# Nanobody variants against a Devosia DUF3617 family protein

Target sequence: MKFLPLLAGLLLASPAAAQGTDPHTVLTLRGECQALAAGSEDLIDICAGEIMQVIYTDHRMELAIWTDSPSGRFLVFSGPATEDEAGLAQQIDLVIDGQDGSGNNNVDRAATGQCTLNGNPSEGPVQFTCEATDDAGNGYRFAFLTDGGVPENMLD

Starting nanobody, numbered sequentially along the chain: QVQLVESGGGLVQAGGSLRLSCAASERTLSLSNVGWFRQAPGKEREFVAAIRLFDGSTDYADSVKGRFTISRDNNKNTISLQMNSLKPEDTAVYYCAAQGLYGRGVKLESMDHWGQGTQVTVSS

In silico complex, binder last:
């Protein structure tokens, strides 16, 4: 289903063609969860301490946040990102609430928000700070400090 | 769409070896947990082995531990299952399966994508 990215691209002036067709960078990062919340749910106690950052050739970023729940529940913050010497900022336009085996049954919602990273994970510990609100009014929060380990690039 | 294609099946005598391969379309095996499952006639599909995206760790069913080894190819688009010391009880159709991106489970109900299967027959 590609209707939502086309609408988000129009509203956000992002490139509309086949967004996220090829990942350019896929990093797995370990660290400490400091906050994880989805709507009325506080998920901090099951936050897995492991995340995946995917950056696509069109500069869209997806940040996948895993939980240790029996269902394998995960959250994804998706949206265009810009990078500079100070770090990275993602403008969230989509939140995915999914679980293992749900494939096409993930809950995808248009959203507004941002994630910021205050450095380069390859150069030491960095802080992720994310907030978003989806189109149903659910709030999302994520805060995560990486452990400073060398990120693994899964595409090399 | 993710497409998975198994190869390497066949007929082998007990005590023999086979190597199965699973080839995938782009973005699948390097971005997903991958597993091998099998189904003998009249039985339910069961877990055999898995390799995880995050740390490359592996899991095995008790019935195959020490005999089977799952590995990822150097090009990262192919996952293999080395099967040694085969027994007639290993006779089954073997399936490669993968989760969608971001999934972490390796159980049967966690798999989103499945290959067509390859027959392994172990004769006594």

All structures and binding outcomes here are predictions from modeled interfaces, not measurements.

## D to A at position 55

The starting binder, the first baseline, had no reliable pose, so D55 in CDR2 had no assignable contacts. The substitution had essentially no effect on predicted binding. A55 only grazed target M154, and the baseline stayed.

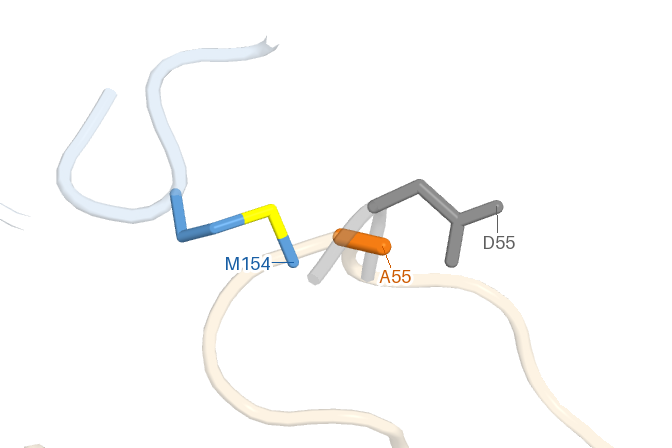
D to A at position 55 near target M154, with the old binder laid onto the new pose (old side chain gray, new orange, target blue). Only one of the repeated predictions is pictured each time, with dashes for its possible hydrogen bonds; only those that persist from model to model count as bonds in the text.

## F to L at position 54, Y to W at 102, G to L at 105

The contacts of binder F54 (CDR2), Y102 and G105 (both CDR3) were likewise unknown. The predicted outcome for target engagement was a loss. No dependable pose emerged to explain it, and the variant was dropped.

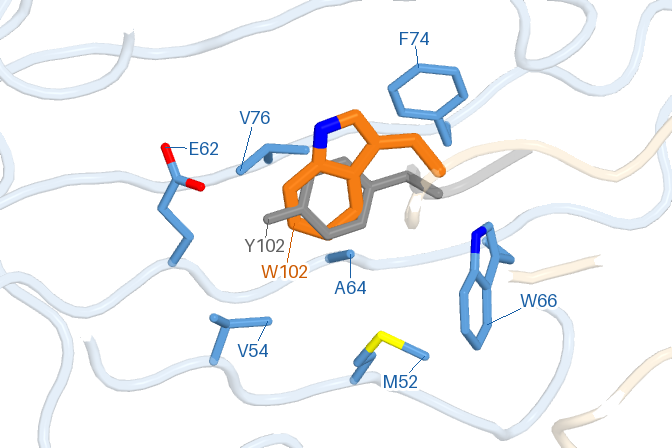
Y to W at position 102, with target M52, W66 and F74.

## Y to E at position 102, S to R at 110

Charges replaced two neutral CDR3 residues whose partners were undefined. The modeled complex seemed more loosely bound. Placement remained uncertain, leaving no structural explanation, and neither substitution was kept.

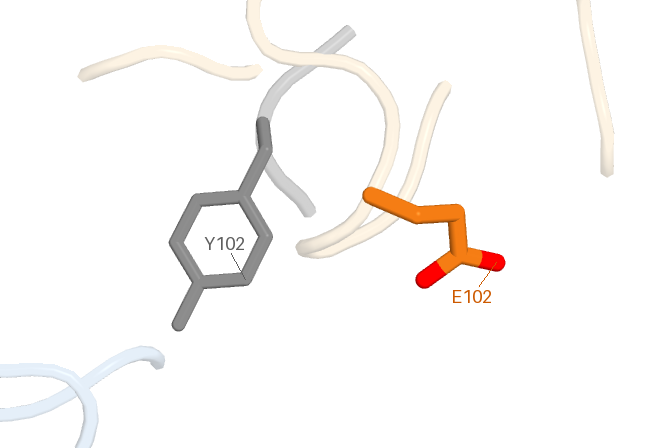
Y to E at position 102, with the old binder laid onto the new pose and no target residue close enough to draw.

## S to M at position 30, L to M at 31, Y to L at 102

Binder S30 and L31 in CDR1, like Y102, had no established contacts. In silico, this set lowered affinity. It also docked unconvincingly and was discarded. Every variant replacing Y102 had so far fared worse, though always with other substitutions present.

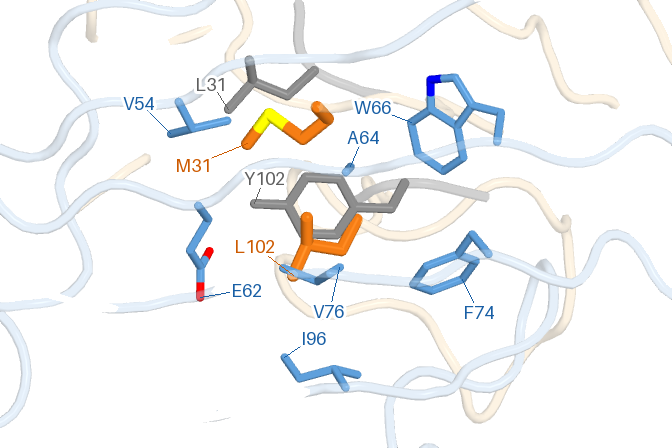
Y to L at position 102 and L to M at 31, with target V54, W66 and F74.

## S to D at position 110

Binder S110 in CDR3 had no known partner. Introducing aspartate greatly improved predicted binding and gave the new baseline. A defined pose appeared, with D110 against target D100. Neighboring negative charges normally repel, so this contact did not explain the gain; an indirect effect on the loop's shape was possible.

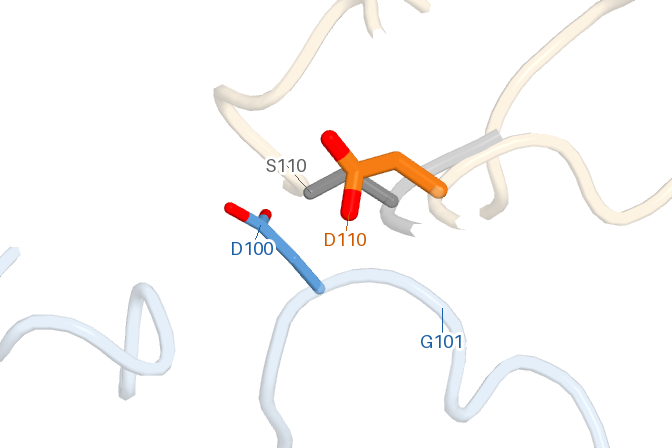
S to D at position 110, with target D100 and G101.

## G to H at position 103

Binder G103 in CDR3 lightly brushed target F74 and D100. The computed outcome was a large loss, and the baseline stood. The pose became uncertain, perhaps because the loop, in this background, did not readily accommodate a ring.

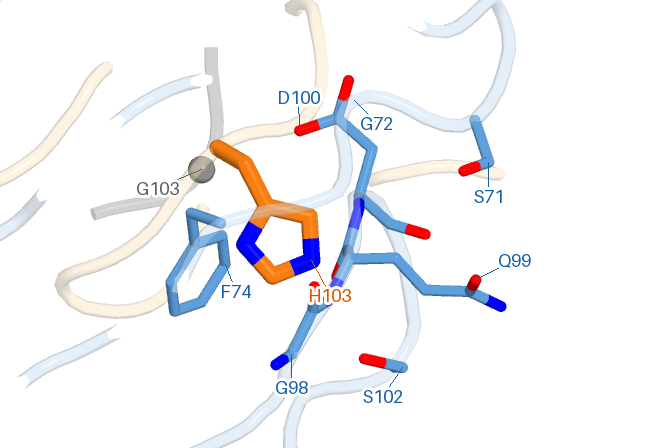
G to H at position 103, laid onto the baseline pose, with target F74, Q99 and D100.

## L to G at position 31

Binder L31 rested on target P23, V26 and V54. With glycine, the modeled complex seemed more loosely bound. G31 made no lasting contact, suggesting that leucine had usefully covered this hydrophobic patch. L31 was retained.

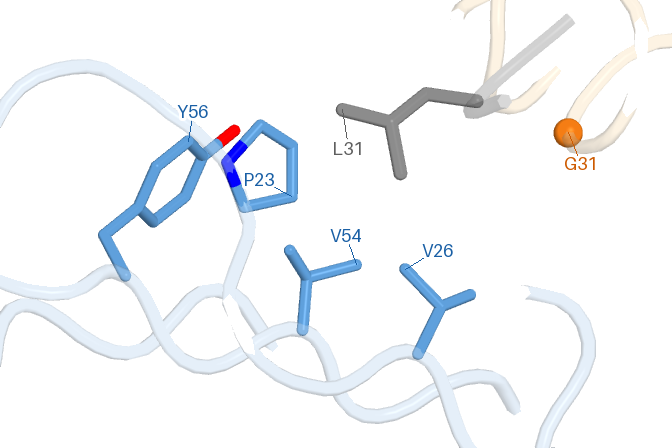
L to G at position 31, with target P23, V26, V54 and Y56.

## R to V at position 27, Q to H at 99, Y to H at 102

Binder R27 in CDR1 lay against target D22 and P23, and binder Q99 in CDR3 hydrogen-bonded to target D100. Binder Y102 nestled among target M52, V54, E62, A64, F74 and V76, hydrogen-bonding to E62 and, through a backbone bond, to W66.

Computed affinity fell sharply, and the set was rejected. No reliable pose remained. A smaller, more polar histidine probably suited the largely hydrophobic pocket poorly, but any of the three substitutions could have contributed.

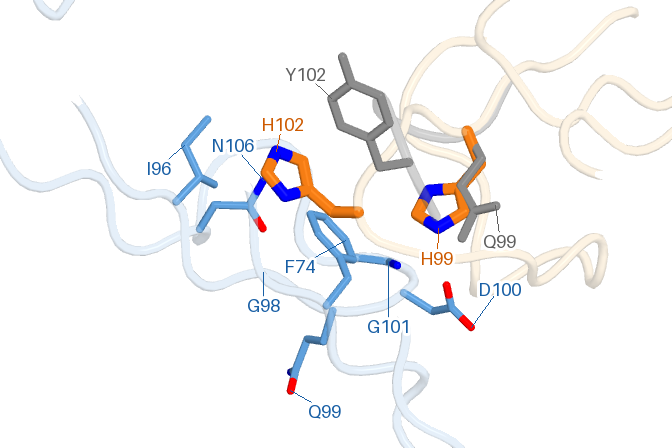
Y to H at position 102 and Q to H at 99, laid onto the baseline pose, with target F74 and D100.

## R to Y at position 27, L to I at 53, D to L at 110

Binder R27 touched target D22 and P23, L53 in CDR2 touched target M52 and M154, and D110 adjoined target D100. These substitutions severely impaired predicted binding and were not kept. The defined pose vanished. Losing the aspartate that had first produced it was a plausible cause, though not an isolated one.

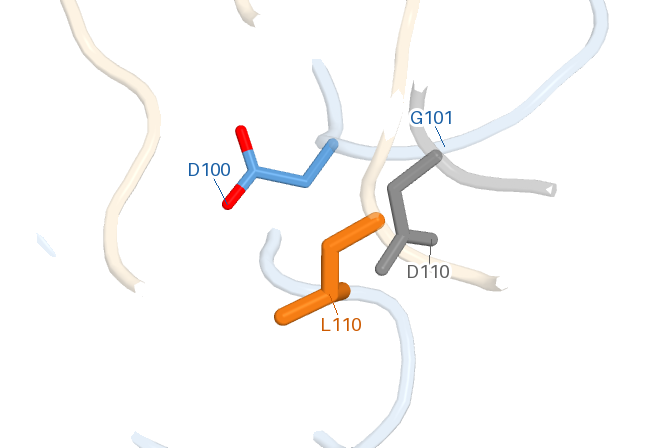
D to L at position 110, with target D100 and G101.

## G to H at position 103, G to R at 105

Binder G103 skimmed target F74 and D100, while G105 formed a backbone hydrogen bond to that aspartate. The predicted outcome for engagement was a large loss, leaving the baseline unchanged. The pose was unresolved, as with H103 alone, so a positive charge near the acidic target loop had evidently brought no rescue.

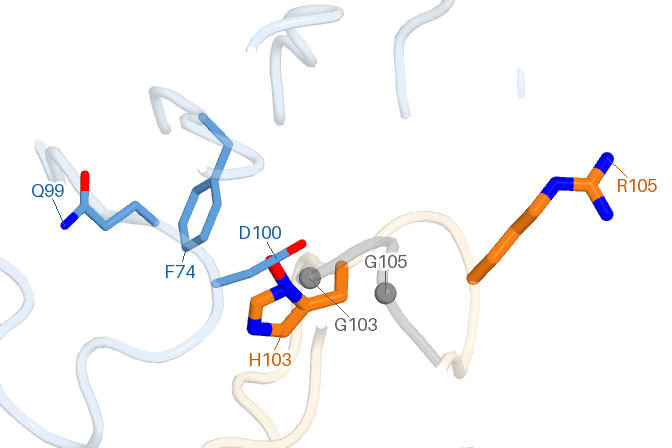
G to H at position 103 and G to R at 105, with target F74, Q99 and D100.

## S to G at position 30, G to R at 105

Binder S30 made only glancing contact with target P23 and L155, and G105 had its backbone bond to target D100. The modeled complex seemed far more loosely bound, and the pair was dropped. Without a trustworthy pose, added flexibility in CDR1 could not be separated from added bulk in CDR3.

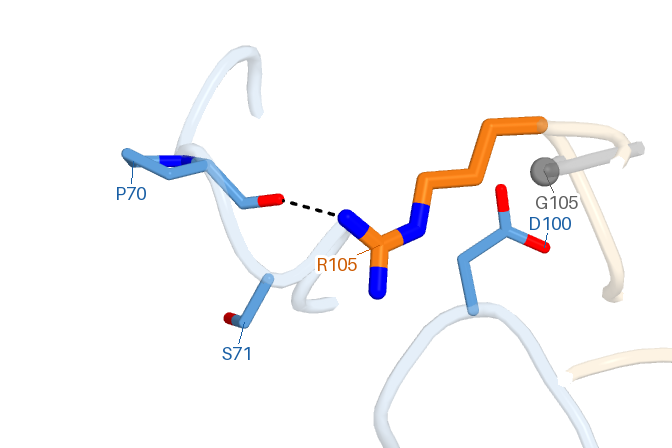
G to R at position 105, with target P70, S71 and D100.

## T to R at position 58, G to H at 103, G to R at 105

Binder T58 in CDR2 had no persistent target contact, while both glycines bordered target D100. In silico, these substitutions raised affinity greatly, and the variant became the baseline.

H103 packed against target D100 and G101. R105 kept the backbone bond to D100, added a salt bridge to it, and hydrogen-bonded to the backbone of target S69 and P70. Binder R104 gained a salt bridge to target D68 and L53 reached target W66, although Q99 and D112 each lost a hydrogen bond.

The same CDR3 pair had fared badly without R58, so that arginine made the difference in this background. It formed no stable target contact itself, leaving its role unexplained.

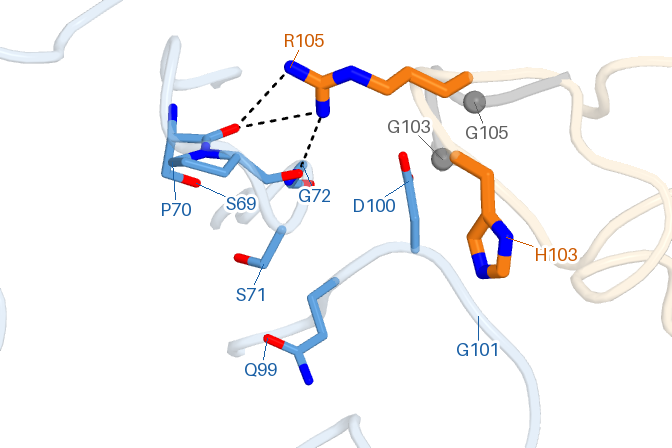
G to R at position 105 and G to H at 103, with target S69, P70, D100 and G101.

## Y to D at position 102

Binder Y102 still occupied the pocket around target M52, F74 and V76 and hydrogen-bonded to E62. Aspartate severely impaired predicted binding and was rejected. The binder no longer docked reliably. A short, charged side chain probably left the hydrophobic surface uncovered and repelled target E62.

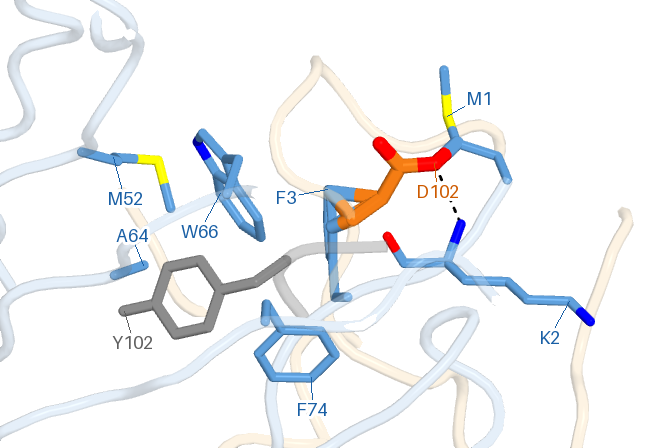
Y to D at position 102, with target M52, A64, W66 and F74.

## R to I at position 27, R to H at 104, D to E at 110

Binder R27 formed a salt bridge with target D22, and D110 touched target G101. Binder R104 bridged to target E50 and D68, lay on W66 and made a backbone bond to D100.

The computed outcome was a large loss, so the baseline held. No credible pose survived. Isoleucine and mostly neutral histidine would be unlikely to preserve those salt bridges, although the individual effects were not separated.

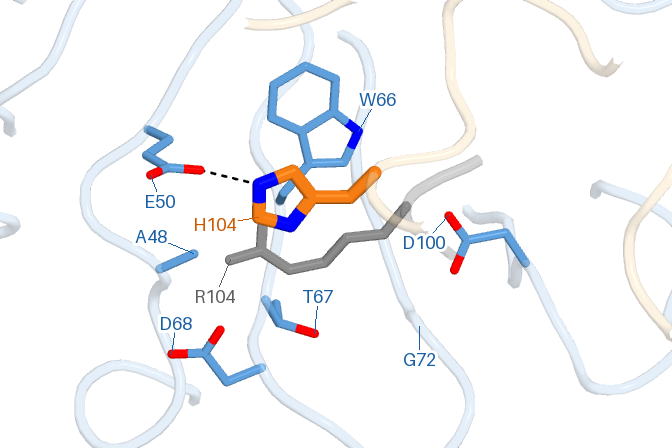
R to H at position 104, with target E50, W66, D68 and D100.

## L to W at position 31, L to I at 101

Binder L31 covered target P23, V26 and V54, whereas L101 in CDR3 scarcely reached target F74. The modeled complex seemed much more loosely bound, and both leucines stayed.

W31 lay on target D22 and P23, away from the valines, while I101 met target M52 and V54. Binder R27, T28 and L53 lost packing on target D22, P23 and W66, respectively. Despite some new contacts elsewhere, the bulky indole may have unseated CDR1, with I101 possibly contributing.

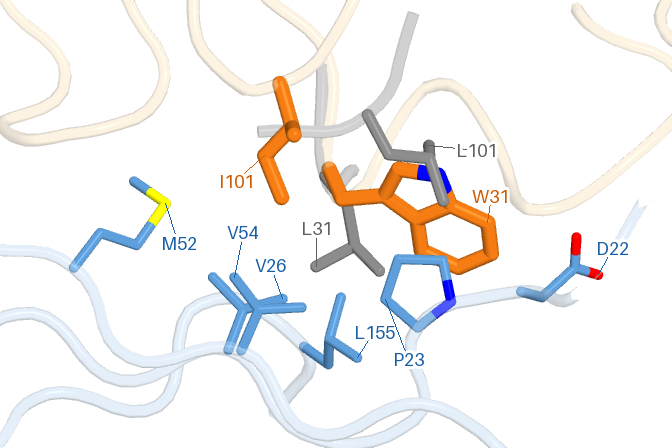
L to W at position 31 and L to I at 101, with the old binder laid onto the new pose and target P23, V26, M52 and V54.

## R to K at position 27, R to G at 105

Binder R27 paired with target D22, and R105 bonded to target S69, P70 and D100. In silico, the substitutions raised affinity and were carried forward.

K27 still packed on D22 and G105 kept the backbone bond to D100, but both salt bridges disappeared. Binder Y102 gained a hydrogen bond to target Y56, H103 reached target F74, and R104 met target G72, while H103 and D110 left target G101. Better seating of CDR3 may have outweighed the lost bonds, though neither substitution was tested alone.

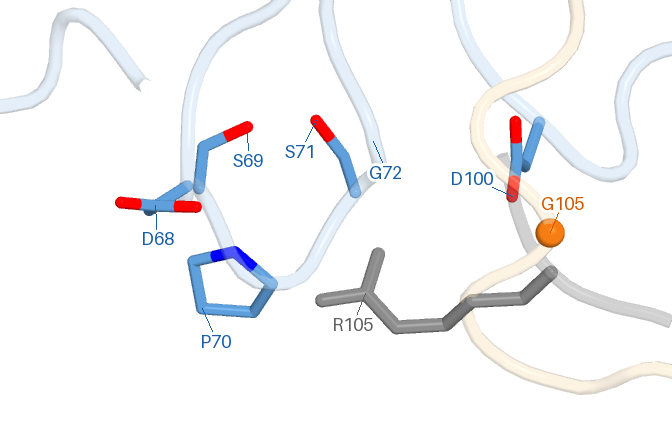
R to G at position 105, with target S69, P70 and D100.

## D to E at position 55, G to L at 105, K to I at 107

Binder D55 grazed target R30 and E152. In CDR3, G105 made its backbone bond to target D100, which K107 just brushed. These substitutions severely impaired predicted binding and were discarded.

E55 gained a salt bridge to target R30 but approached the like-charged E50. L105 added packing on D100, and I107 skimmed target G101. The pose shifted, pulling binder K27, L31 and L53 off target D22, V54 and M52, respectively. The new contacts apparently failed to compensate.

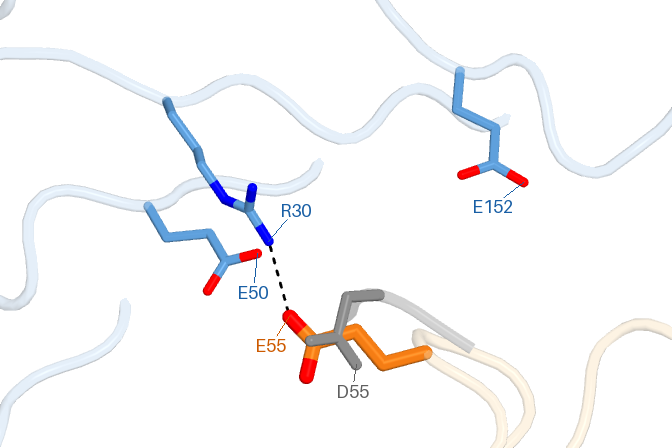
D to E at position 55, with target R30, E50 and E152.

## Final design and target preferences

The best design carried K27, R58, H103 and D110, with glycine restored at 105. It had a confidently modeled interface and far stronger predicted binding than the start.

Final sequence: QVQLVESGGGLVQAGGSLRLSCAASEKTLSLSNVGWFRQAPGKEREFVAAIRLFDGSRDYADSVKGRFTISRDNNKNTISLQMNSLKPEDTAVYYCAAQGLYHRGVKLEDMDHWGQGTQVTVSS

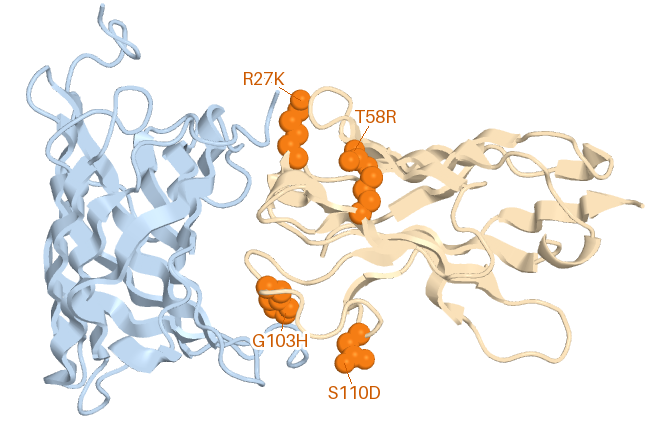
The final complex, with the target pale blue, the binder pale orange and side chains differing from the start as orange spheres.

The predictions favored tyrosine at binder position 102, its ring in the hydrophobic pocket and its hydrogen bonds reaching target Y56 and E62. They favored a medium-sized hydrophobe, L31, over target P23, V26 and V54, and the long, positive R104 between target E50 and D68. Binder residues 104 to 106 held target D100 through backbone bonds, with H103 packed alongside.

Binder L53 and F54 supplied hydrophobic cover around target W66, K27 lay on target D22, and framework N74 bonded to the backbone of target M154, though none was tested alone. D110 and R58 helped for reasons the contacts did not reveal, and H103 was favored only alongside R58.

The predictions argued against acid at 102, glycine at 31 and, less directly, tryptophan at 31 or removing the charge at 104. Extra salt bridges did not guarantee better modeled binding, particularly when established packing was displaced.